A phenylalanine flanked by acidic residues is the most distinctive feature of this site on the target, a hemerythrin-like domain-containing protein from Gammaproteobacteria. Its ring offers a nonpolar surface, while the neighboring carboxylates can accept hydrogen bonds and pair with positive charges. A minibinder of 67 residues is mutated against this site, each round building on the best design so far, the current lead. Every structure and every effect on binding described here is predicted by computation, not measured.

Target sequence: MNPLIQRLNLEHKRLARLLDLLQRLVDRFGEGNEPDFELLCEMLEYMEFYADQVHHKTEDLIFERLLALDVEKRDVLDTLMHQHRQISQINRRFRRSLEGIVNEEVLRREEVEIQGRELIAALRQHMDLEEREAFPVALDCLADADWAAIEDAAPDASDPVFVVPDTARFLNLYRELGHQADPSAGA

Starting binder: SEYFRISRESARQLFRYLIRRLKYQLDSGIIDEEEAEEEFERFAERFSDYLSREELRRIYREIMSAR

Modelled complex:
Amino acid sequence: MNPLIQRLNLEHKRLARLLDLLQRLVDRFGEGNEPDFELLCEMLEYMEFYADQVHHKTEDLIFERLLALDVEKRDVLDTLMHQHRQISQINRRFRRSLEGIVNEEVLRREEVEIQGRELIAALRQHMDLEEREAFPVALDCLADADWAAIEDAAPDASDPVFVVPDTARFLNLYRELGHQADPSAGA
Amino acid sequence: SEYFRISRESARQLFRYLIRRLKYQLDSGIIDEEEAEEEFERFAERFSDYLSREELRRIYREIMSAR
Repeated sequence: MNPLIQRLNLEHKRLARLLDLLQRLVDRFGEGNEPDFELLCEMLEYMEFYADQVHHKTEDLIFERLLALDVEKRDVLDTLMHQHRQISQINRRFRRSLEGIVNEEVLRREEVEIQGRELIAALRQHMDLEEREAFPVALDCLADADWAAIEDAAPDASDPVFVVPDTARFLNLYRELGHQADPSAGA
Repeated sequence: SEYFRISRESARQLFRYLIRRLKYQLDSGIIDEEEAEEEFERFAERFSDYLSREELRRIYREIMSAR
């Protein structure tokens, strides 16, 4: 297994745990309760800062190389890269909705719930498609030189929750999810 | 005007988040101290119906002085 694919699969497991937590916060919102807004906003910032800017950009380099090699999975690869843009747009809309609550520009409670559920569904379906259809093709078709070039071009920021904790930005998210990673095994 | 109204505690949570993000931008060199103060003023006006100016400034100082 290529180390980059191993990292991306691990990151999918971390994102799945994040989405489970997001689901619980959105469910409480739908029940008429107020979620921990600081935690919720941290989650959406992590989604933009790491999932979109690091994880998905690394994946796009892989997919672009596969497209350049003219592999048989072109339609799936195009779909996956489009989904990265869709997820980014959904996340940014949700962030703006939450940050706008105090300006009385806030959407109705059900609209916030819809945006949260849309993000969860989009990212879950997306990760499943990548793992089933794209990662196996990348392992079969990319040579060592391709992997080296991708790693050289990929963003080099460390995960600010699960690897090099940035508790100034992500204290609450780290406490909920990042602390459960074994520091002696993965820190 | 009657879409969603958050509690005072939720407003405090949102304000704390915004200031922590601001500190990250300052520490990373994305903005300078003058820009950080300008953003604080903009945030403080938005939250004025929820929290007193004194409390908003206290939260700002607490977060901006943290390590």

At the start, Ile6, Ser10 and Leu14 of the binder gather around that phenylalanine, the target's Phe37. The binder's first helix presents Tyr17, Arg20 and Arg21 to a largely acidic surface, while its Phe47 and Tyr50 cover the target's Val102.

The first round mutates Phe4 to Tyr, Ser7 to Asp, Arg21 to His and Arg46 to Tyr, and the result is expected to be a far weaker binder. No reliable complex emerges, so only the old contacts can be read. Ser7 hydrogen-bonds to the target's Glu34, which an aspartate could repel, and both arginines engage the target's Glu99. Any of these changes may contribute, and none is kept.

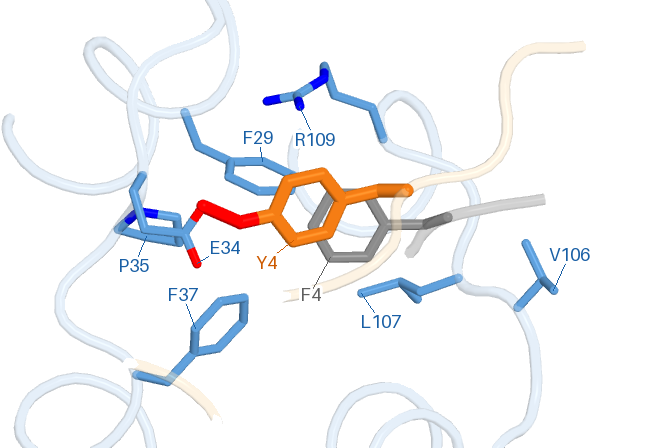
Phe4 to Tyr, with the old side chain gray, the new one orange, and target residues including Phe29, Glu34 and Arg109 blue. In every panel, a dashed line is a polar contact in that particular model; the text follows the consensus of the predictions, so the two can differ.

Combining Phe4 to Tyr with Arg21 to Met and Tyr24 to Trp is computed to be unfavorable. Phe4, in the N-terminal loop, rests on the target's Phe29 and Arg109, whereas this tyrosine only grazes its Glu104 and Val106. Met21 lies against the target's Glu45 but gives up the salt bridge to Glu99, and Trp24 keeps the contact with the target's Arg169. The losses at positions 4 and 21 are the likelier causes.

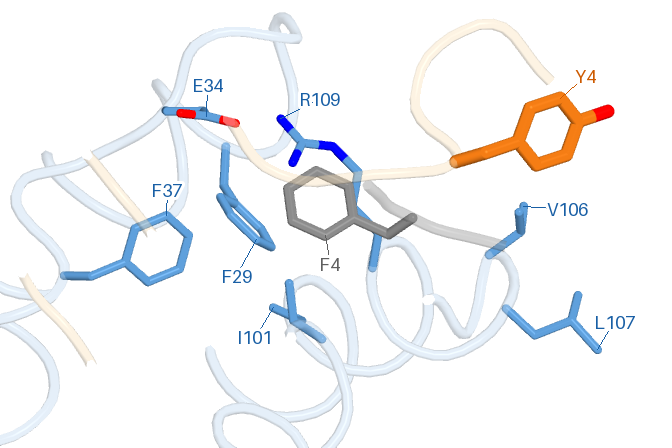
Phe4 to Tyr among the target's Phe29, Glu34, Val106 and Arg109.

In the third round, Phe4 to Tyr and Tyr50 to Ile are computed to be neutral together, and the starting design remains the current lead. Here Tyr4 nestles among the target's Phe29, Phe37, Ile101 and Arg109, hydrogen-bonds to its Glu34 and pairs backbones with its Leu107. Ile50, however, loses the old contact with the target's Val102, and Ile6 leaves the target's Phe37. Gains and losses may cancel.

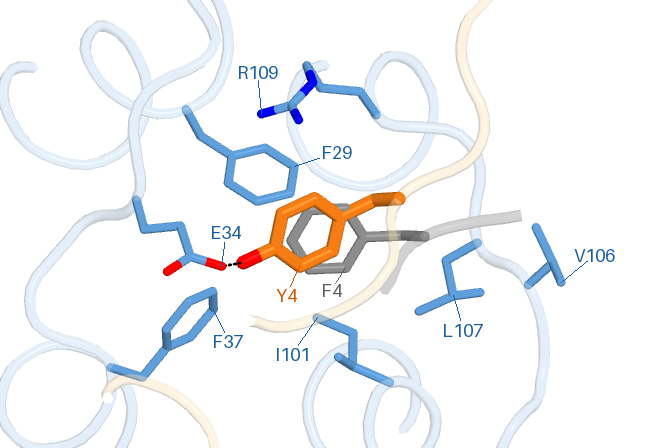
Phe4 to Tyr beside the target's Phe29, Glu34, Phe37 and Leu107.

Mutating Gln13 to Glu, Leu14 to Thr and Tyr17 to Trp, all in the first helix, is computed to be strongly unfavorable. The variant cannot be placed with confidence. In the current lead, Gln13 and Leu14 hold the target's Phe37 by a hydrogen bond and by packing, while Tyr17 hydrogen-bonds to its Glu45 and Arg95. Added negative charge, a smaller nonpolar surface and the missing phenolic hydroxyl are all plausible costs.

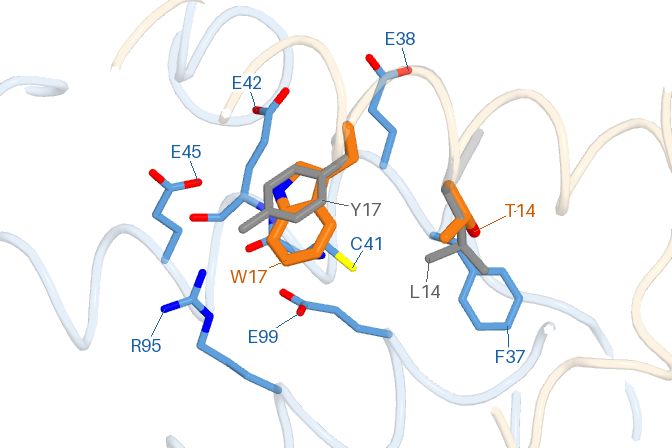
Tyr17 to Trp and Leu14 to Thr, laid onto the earlier pose, with the target's Phe37, Cys41, Glu45 and Arg95.

The fifth round takes Leu14 to Phe, Arg20 to His and Tyr24 to Gly, giving what is expected to be a weaker binder. Position 14 moves from the target's Phe37 to its Cys41, Leu98 and Val102. His20 still bonds to the backbone of the target's Ala168 but, being shorter and mostly uncharged, forms no salt bridge with Glu38 or Glu42. Gly24 abandons the target's Arg169 and may also loosen the helix.

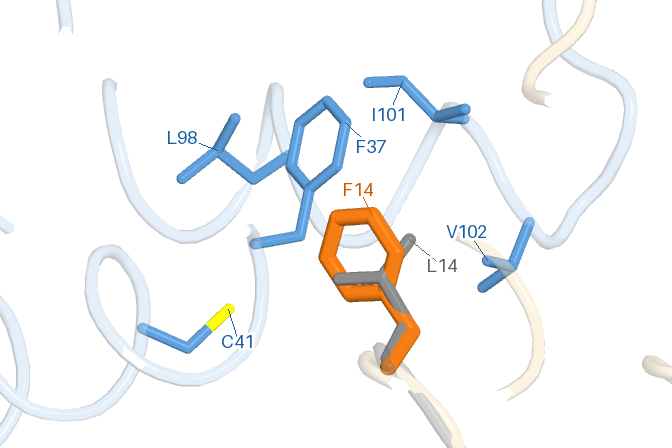
Leu14 to Phe with the target's Phe37, Cys41, Leu98 and Val102.

A weaker binder is also a possible reading of any set of substitutions until it is modelled; for Arg20 to Gln, Tyr24 to Met, Arg46 to Ile and Tyr50 to Met, the change is computed to be unfavorable. Gln20 forfeits the salt bridges to the target's Glu38 and Glu42, and Ile46 trades hydrogen bonds with its Glu99 and Asn103 for contact with Val102. Met24 stays on the target's Arg169, while Met50 shifts to its Glu105. Nonpolar packing seems a poor substitute for the lost polar contacts.

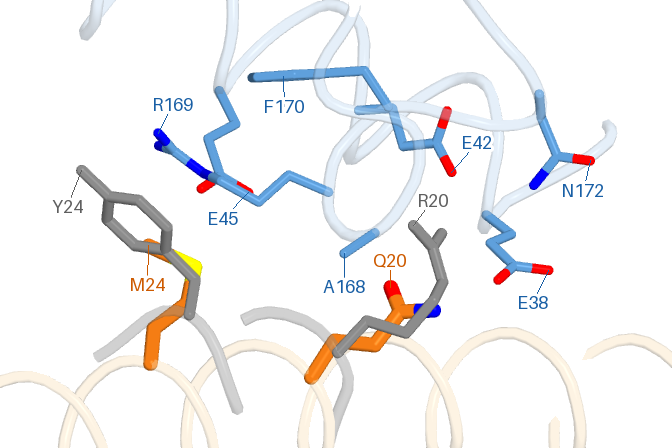
Arg20 to Gln and Tyr24 to Met near the target's Glu38, Glu42, Ala168 and Arg169.

With Tyr3 to Glu, Tyr17 to Trp, Arg21 to Ser and Tyr50 to Leu, the design is expected to be a weaker binder. Glu3 gains a salt bridge to the target's Arg108, and Trp17 keeps a hydrogen bond to its Glu45, though not to Arg95. Ser21 and Leu50 make no lasting contact, presumably because they are too short. The new charge pair apparently cannot offset these losses.

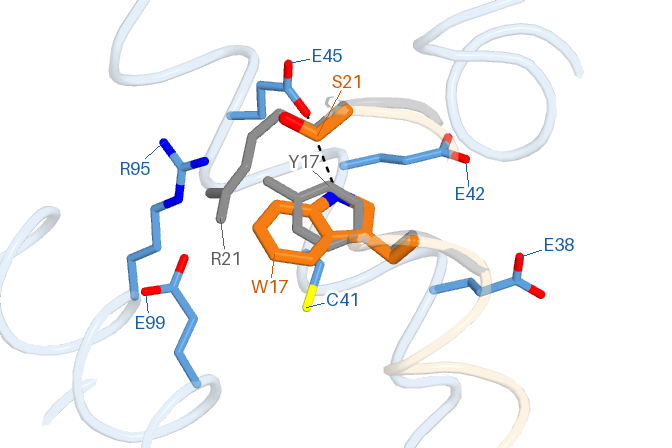
Tyr17 to Trp and Arg21 to Ser facing the target's Cys41, Glu45, Arg95 and Glu99.

The eighth round pairs Phe4 to Tyr with Ser10 to Gly and is computed to be favorable, so both mutations enter the current lead. Tyr4 retains the contacts with the target's Phe29 and Arg109, reaches its Phe37 and Ile101, and hydrogen-bonds to its Glu34 and the backbone of Leu107. Ser10 had engaged the target's Glu34 and Phe37, which glycine merely brushes. The tyrosine hydroxyl may take over the serine's role at Glu34, although neither mutation is tested alone.

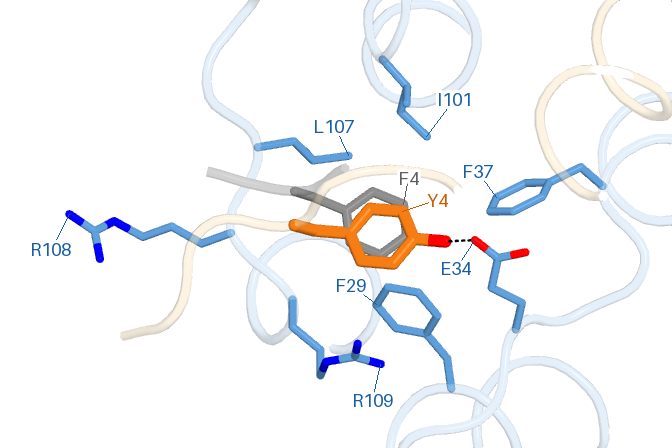
Phe4 to Tyr surrounded by the target's Phe29, Glu34, Phe37, Ile101 and Arg109.

From this new background, Tyr4 to Trp, Ile6 to Val, Gly10 to Asp and Tyr24 to Asn are computed to be strongly unfavorable. Trp4 and Val6 both lose the target's Phe37, while Asn24 still meets its Arg169. The target's Glu34 loses its hydrogen bonds from binder positions 4 and 7 and now has Asp10 close by. Repulsion between the carboxylates may help to unseat the loop.

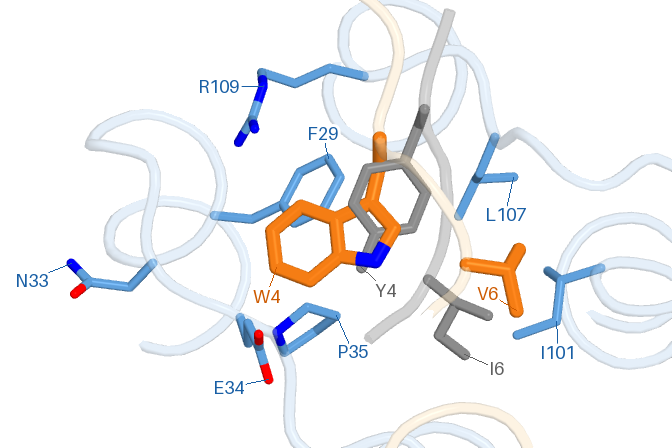
Tyr4 to Trp and Ile6 to Val with the target's Phe29, Glu34, Ile101 and Leu107.

Arg21 to Glu and Tyr24 to Glu, in the tenth round, are expected to make a far weaker binder. Glu21 does form a salt bridge with the target's Arg95, but it sits near Glu45 and Glu99, the latter formerly the arginine's partner. Glu24 keeps the contact with the target's Arg169 yet approaches its Asp166. Repulsion from the surrounding acids probably outweighs the attraction of these arginines.

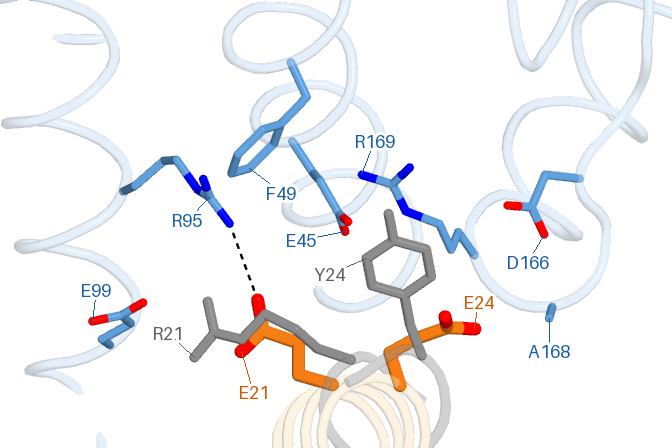
Arg21 to Glu and Tyr24 to Glu opposite the target's Glu45, Arg95, Glu99, Asp166 and Arg169.

Changing Arg5 to His and Tyr24 to Trp leaves predicted binding about the same, and neither is adopted. Arg5 only skims the target's Glu34, so little is lost when histidine makes no regular contact. Tryptophan rests on the target's Arg169 as tyrosine does.

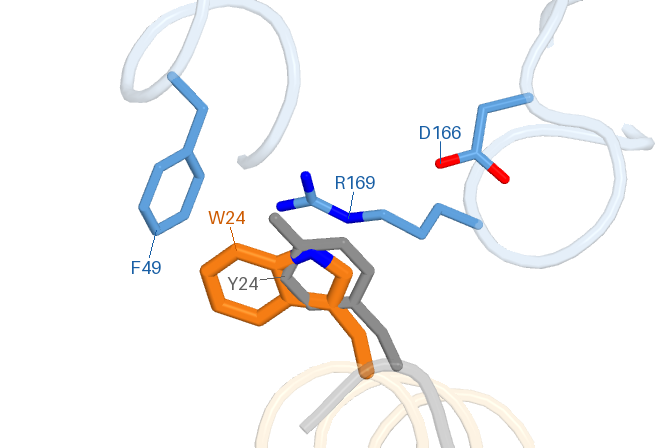
Tyr24 to Trp beside the target's Phe49, Asp166 and Arg169.

The twelfth round, with Tyr3 to Pro, Gln13 to Leu, Arg21 to Met and Tyr24 to Trp, is computed to be strongly unfavorable. The binder shifts on the target, bringing Met21 and Trp24 onto the target's Phe49 in place of their contacts with Glu99 and Arg169. In the loop, Tyr4 no longer packs against the target's Glu34 or Arg109. Removing the charge at position 21 may let the helix slide toward a different nonpolar patch.

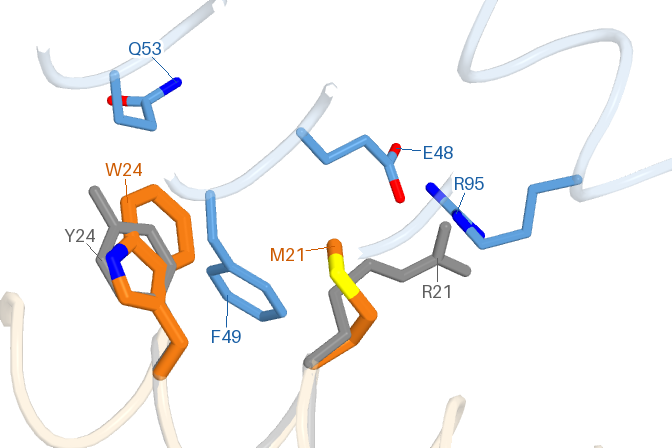
Arg21 to Met and Tyr24 to Trp, with the old binder laid onto the new pose, near the target's Glu48, Phe49, Gln53 and Arg95.

Leu18 to Tyr, Tyr24 to Trp, Asp32 to Thr and Glu45 to Arg yield what is expected to be a stronger binder, which becomes the current lead. The contacts do not explain the gain. Tyr18 and Trp24 touch the target's Glu99 and Arg169 as their predecessors did, the binder's Thr32 and Arg45 make no stable contact, and Arg21 even loses its salt bridge. A more positive binder may simply suit this acidic site.

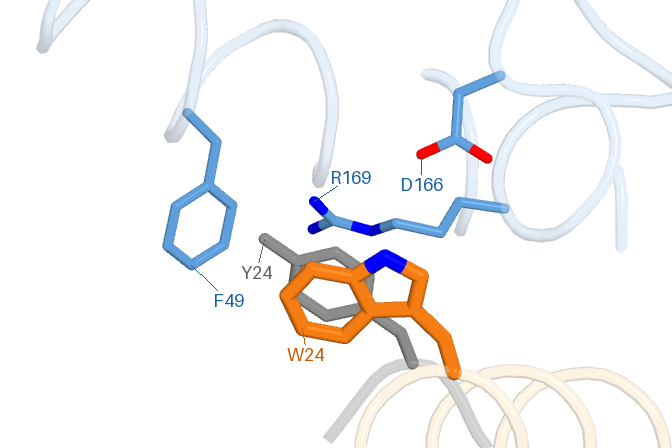
Tyr24 to Trp with Phe49, Asp166 and Arg169 of the target.

Next, Tyr3 to Pro, Gln13 to Leu and Gln25 to Lys are computed to be favorable and are carried forward. Pro3 keeps the target's Val106 but releases its Arg108. Leu13 gives up a hydrogen bond to the backbone of the target's Phe37 and lies against Asp36 and Glu38, while Lys25 stays off the interface. Arg21 moves from beside the target's like-charged Arg95 toward its Glu45 and Arg169. Since Pro3, Leu13 and Trp24 also appear in the twelfth round, suspicion there falls on Met21, although the backgrounds differ.

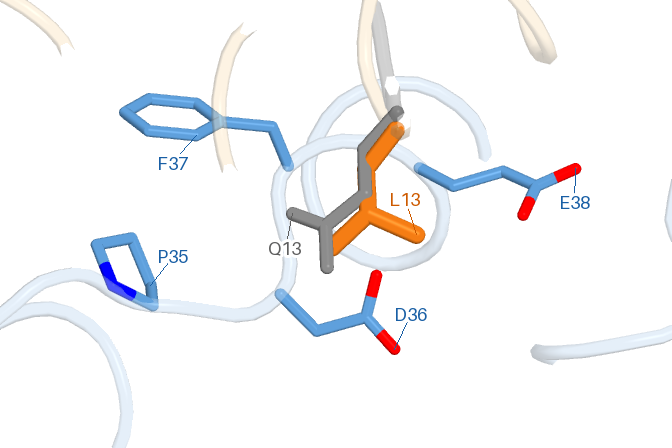
Gln13 to Leu alongside the target's Pro35, Asp36, Phe37 and Glu38.

The fifteenth round mutates Ile6 to His, Ser7 to His, Leu13 to Arg and Arg20 to His, and a far weaker binder is expected. No dependable pose is found. The mutations remove the isoleucine that covers the target's Phe37 and Ile101, the serine bonded to its Glu34 and the arginine bridging its Glu38 and Glu42. The effect of Arg13 cannot be separated from these losses.

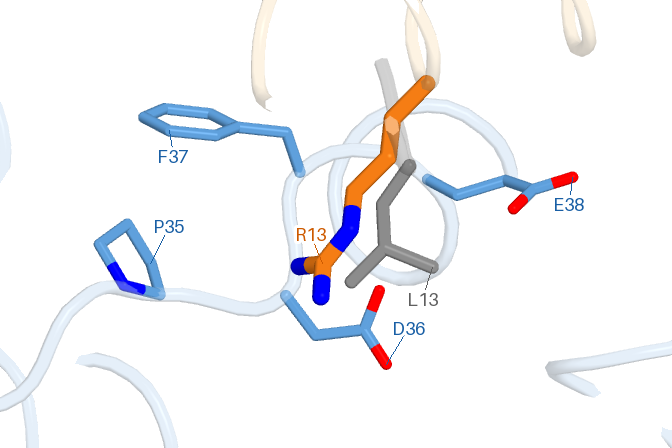
Leu13 to Arg next to the target's Pro35, Asp36, Phe37 and Glu38.

The best design overall comes from the fourteenth round and is expected to be a far stronger binder than the start, with a confidently predicted interface. It carries Pro3, Tyr4, Gly10, Leu13, Tyr18, Trp24, Lys25, Thr32 and Arg45.

Final binder: SEPYRISREGARLLFRYYIRRLKWKLDSGIITEEEAEEEFERFARRFSDYLSREELRRIYREIMSAR

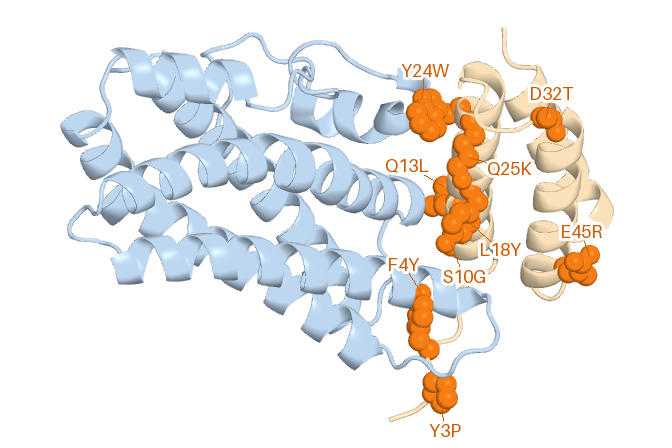
The whole final complex, with the target pale blue, the binder pale orange and the side chains that differ from the start as orange spheres.

The predictions favor a binder that surrounds the target's Phe37 with nonpolar groups while satisfying the acids nearby. In the loop, this means Tyr4, accompanied by Gly10, with an aliphatic residue at position 6 and a small hydrogen-bond donor at position 7 for the target's Glu34. Along the first helix, they favor leucine at 14, tyrosine at 17 to link the target's Glu45 and Arg95, and arginines at 16, 20 and 21 to pair with its Glu38, Glu42 and Glu45. Tyrosine or tryptophan at 24 suits the target's Arg169, aromatic rings at 47 and 50 cover its Val102, and Arg46 bonds to its Asn103. Although the evidence comes from combined mutations, the predictions disfavor acidic side chains at binder positions 7, 10, 13, 21 and 24, tryptophan at 4 or 17, and the loss of the long, positive side chains at 20 and 21.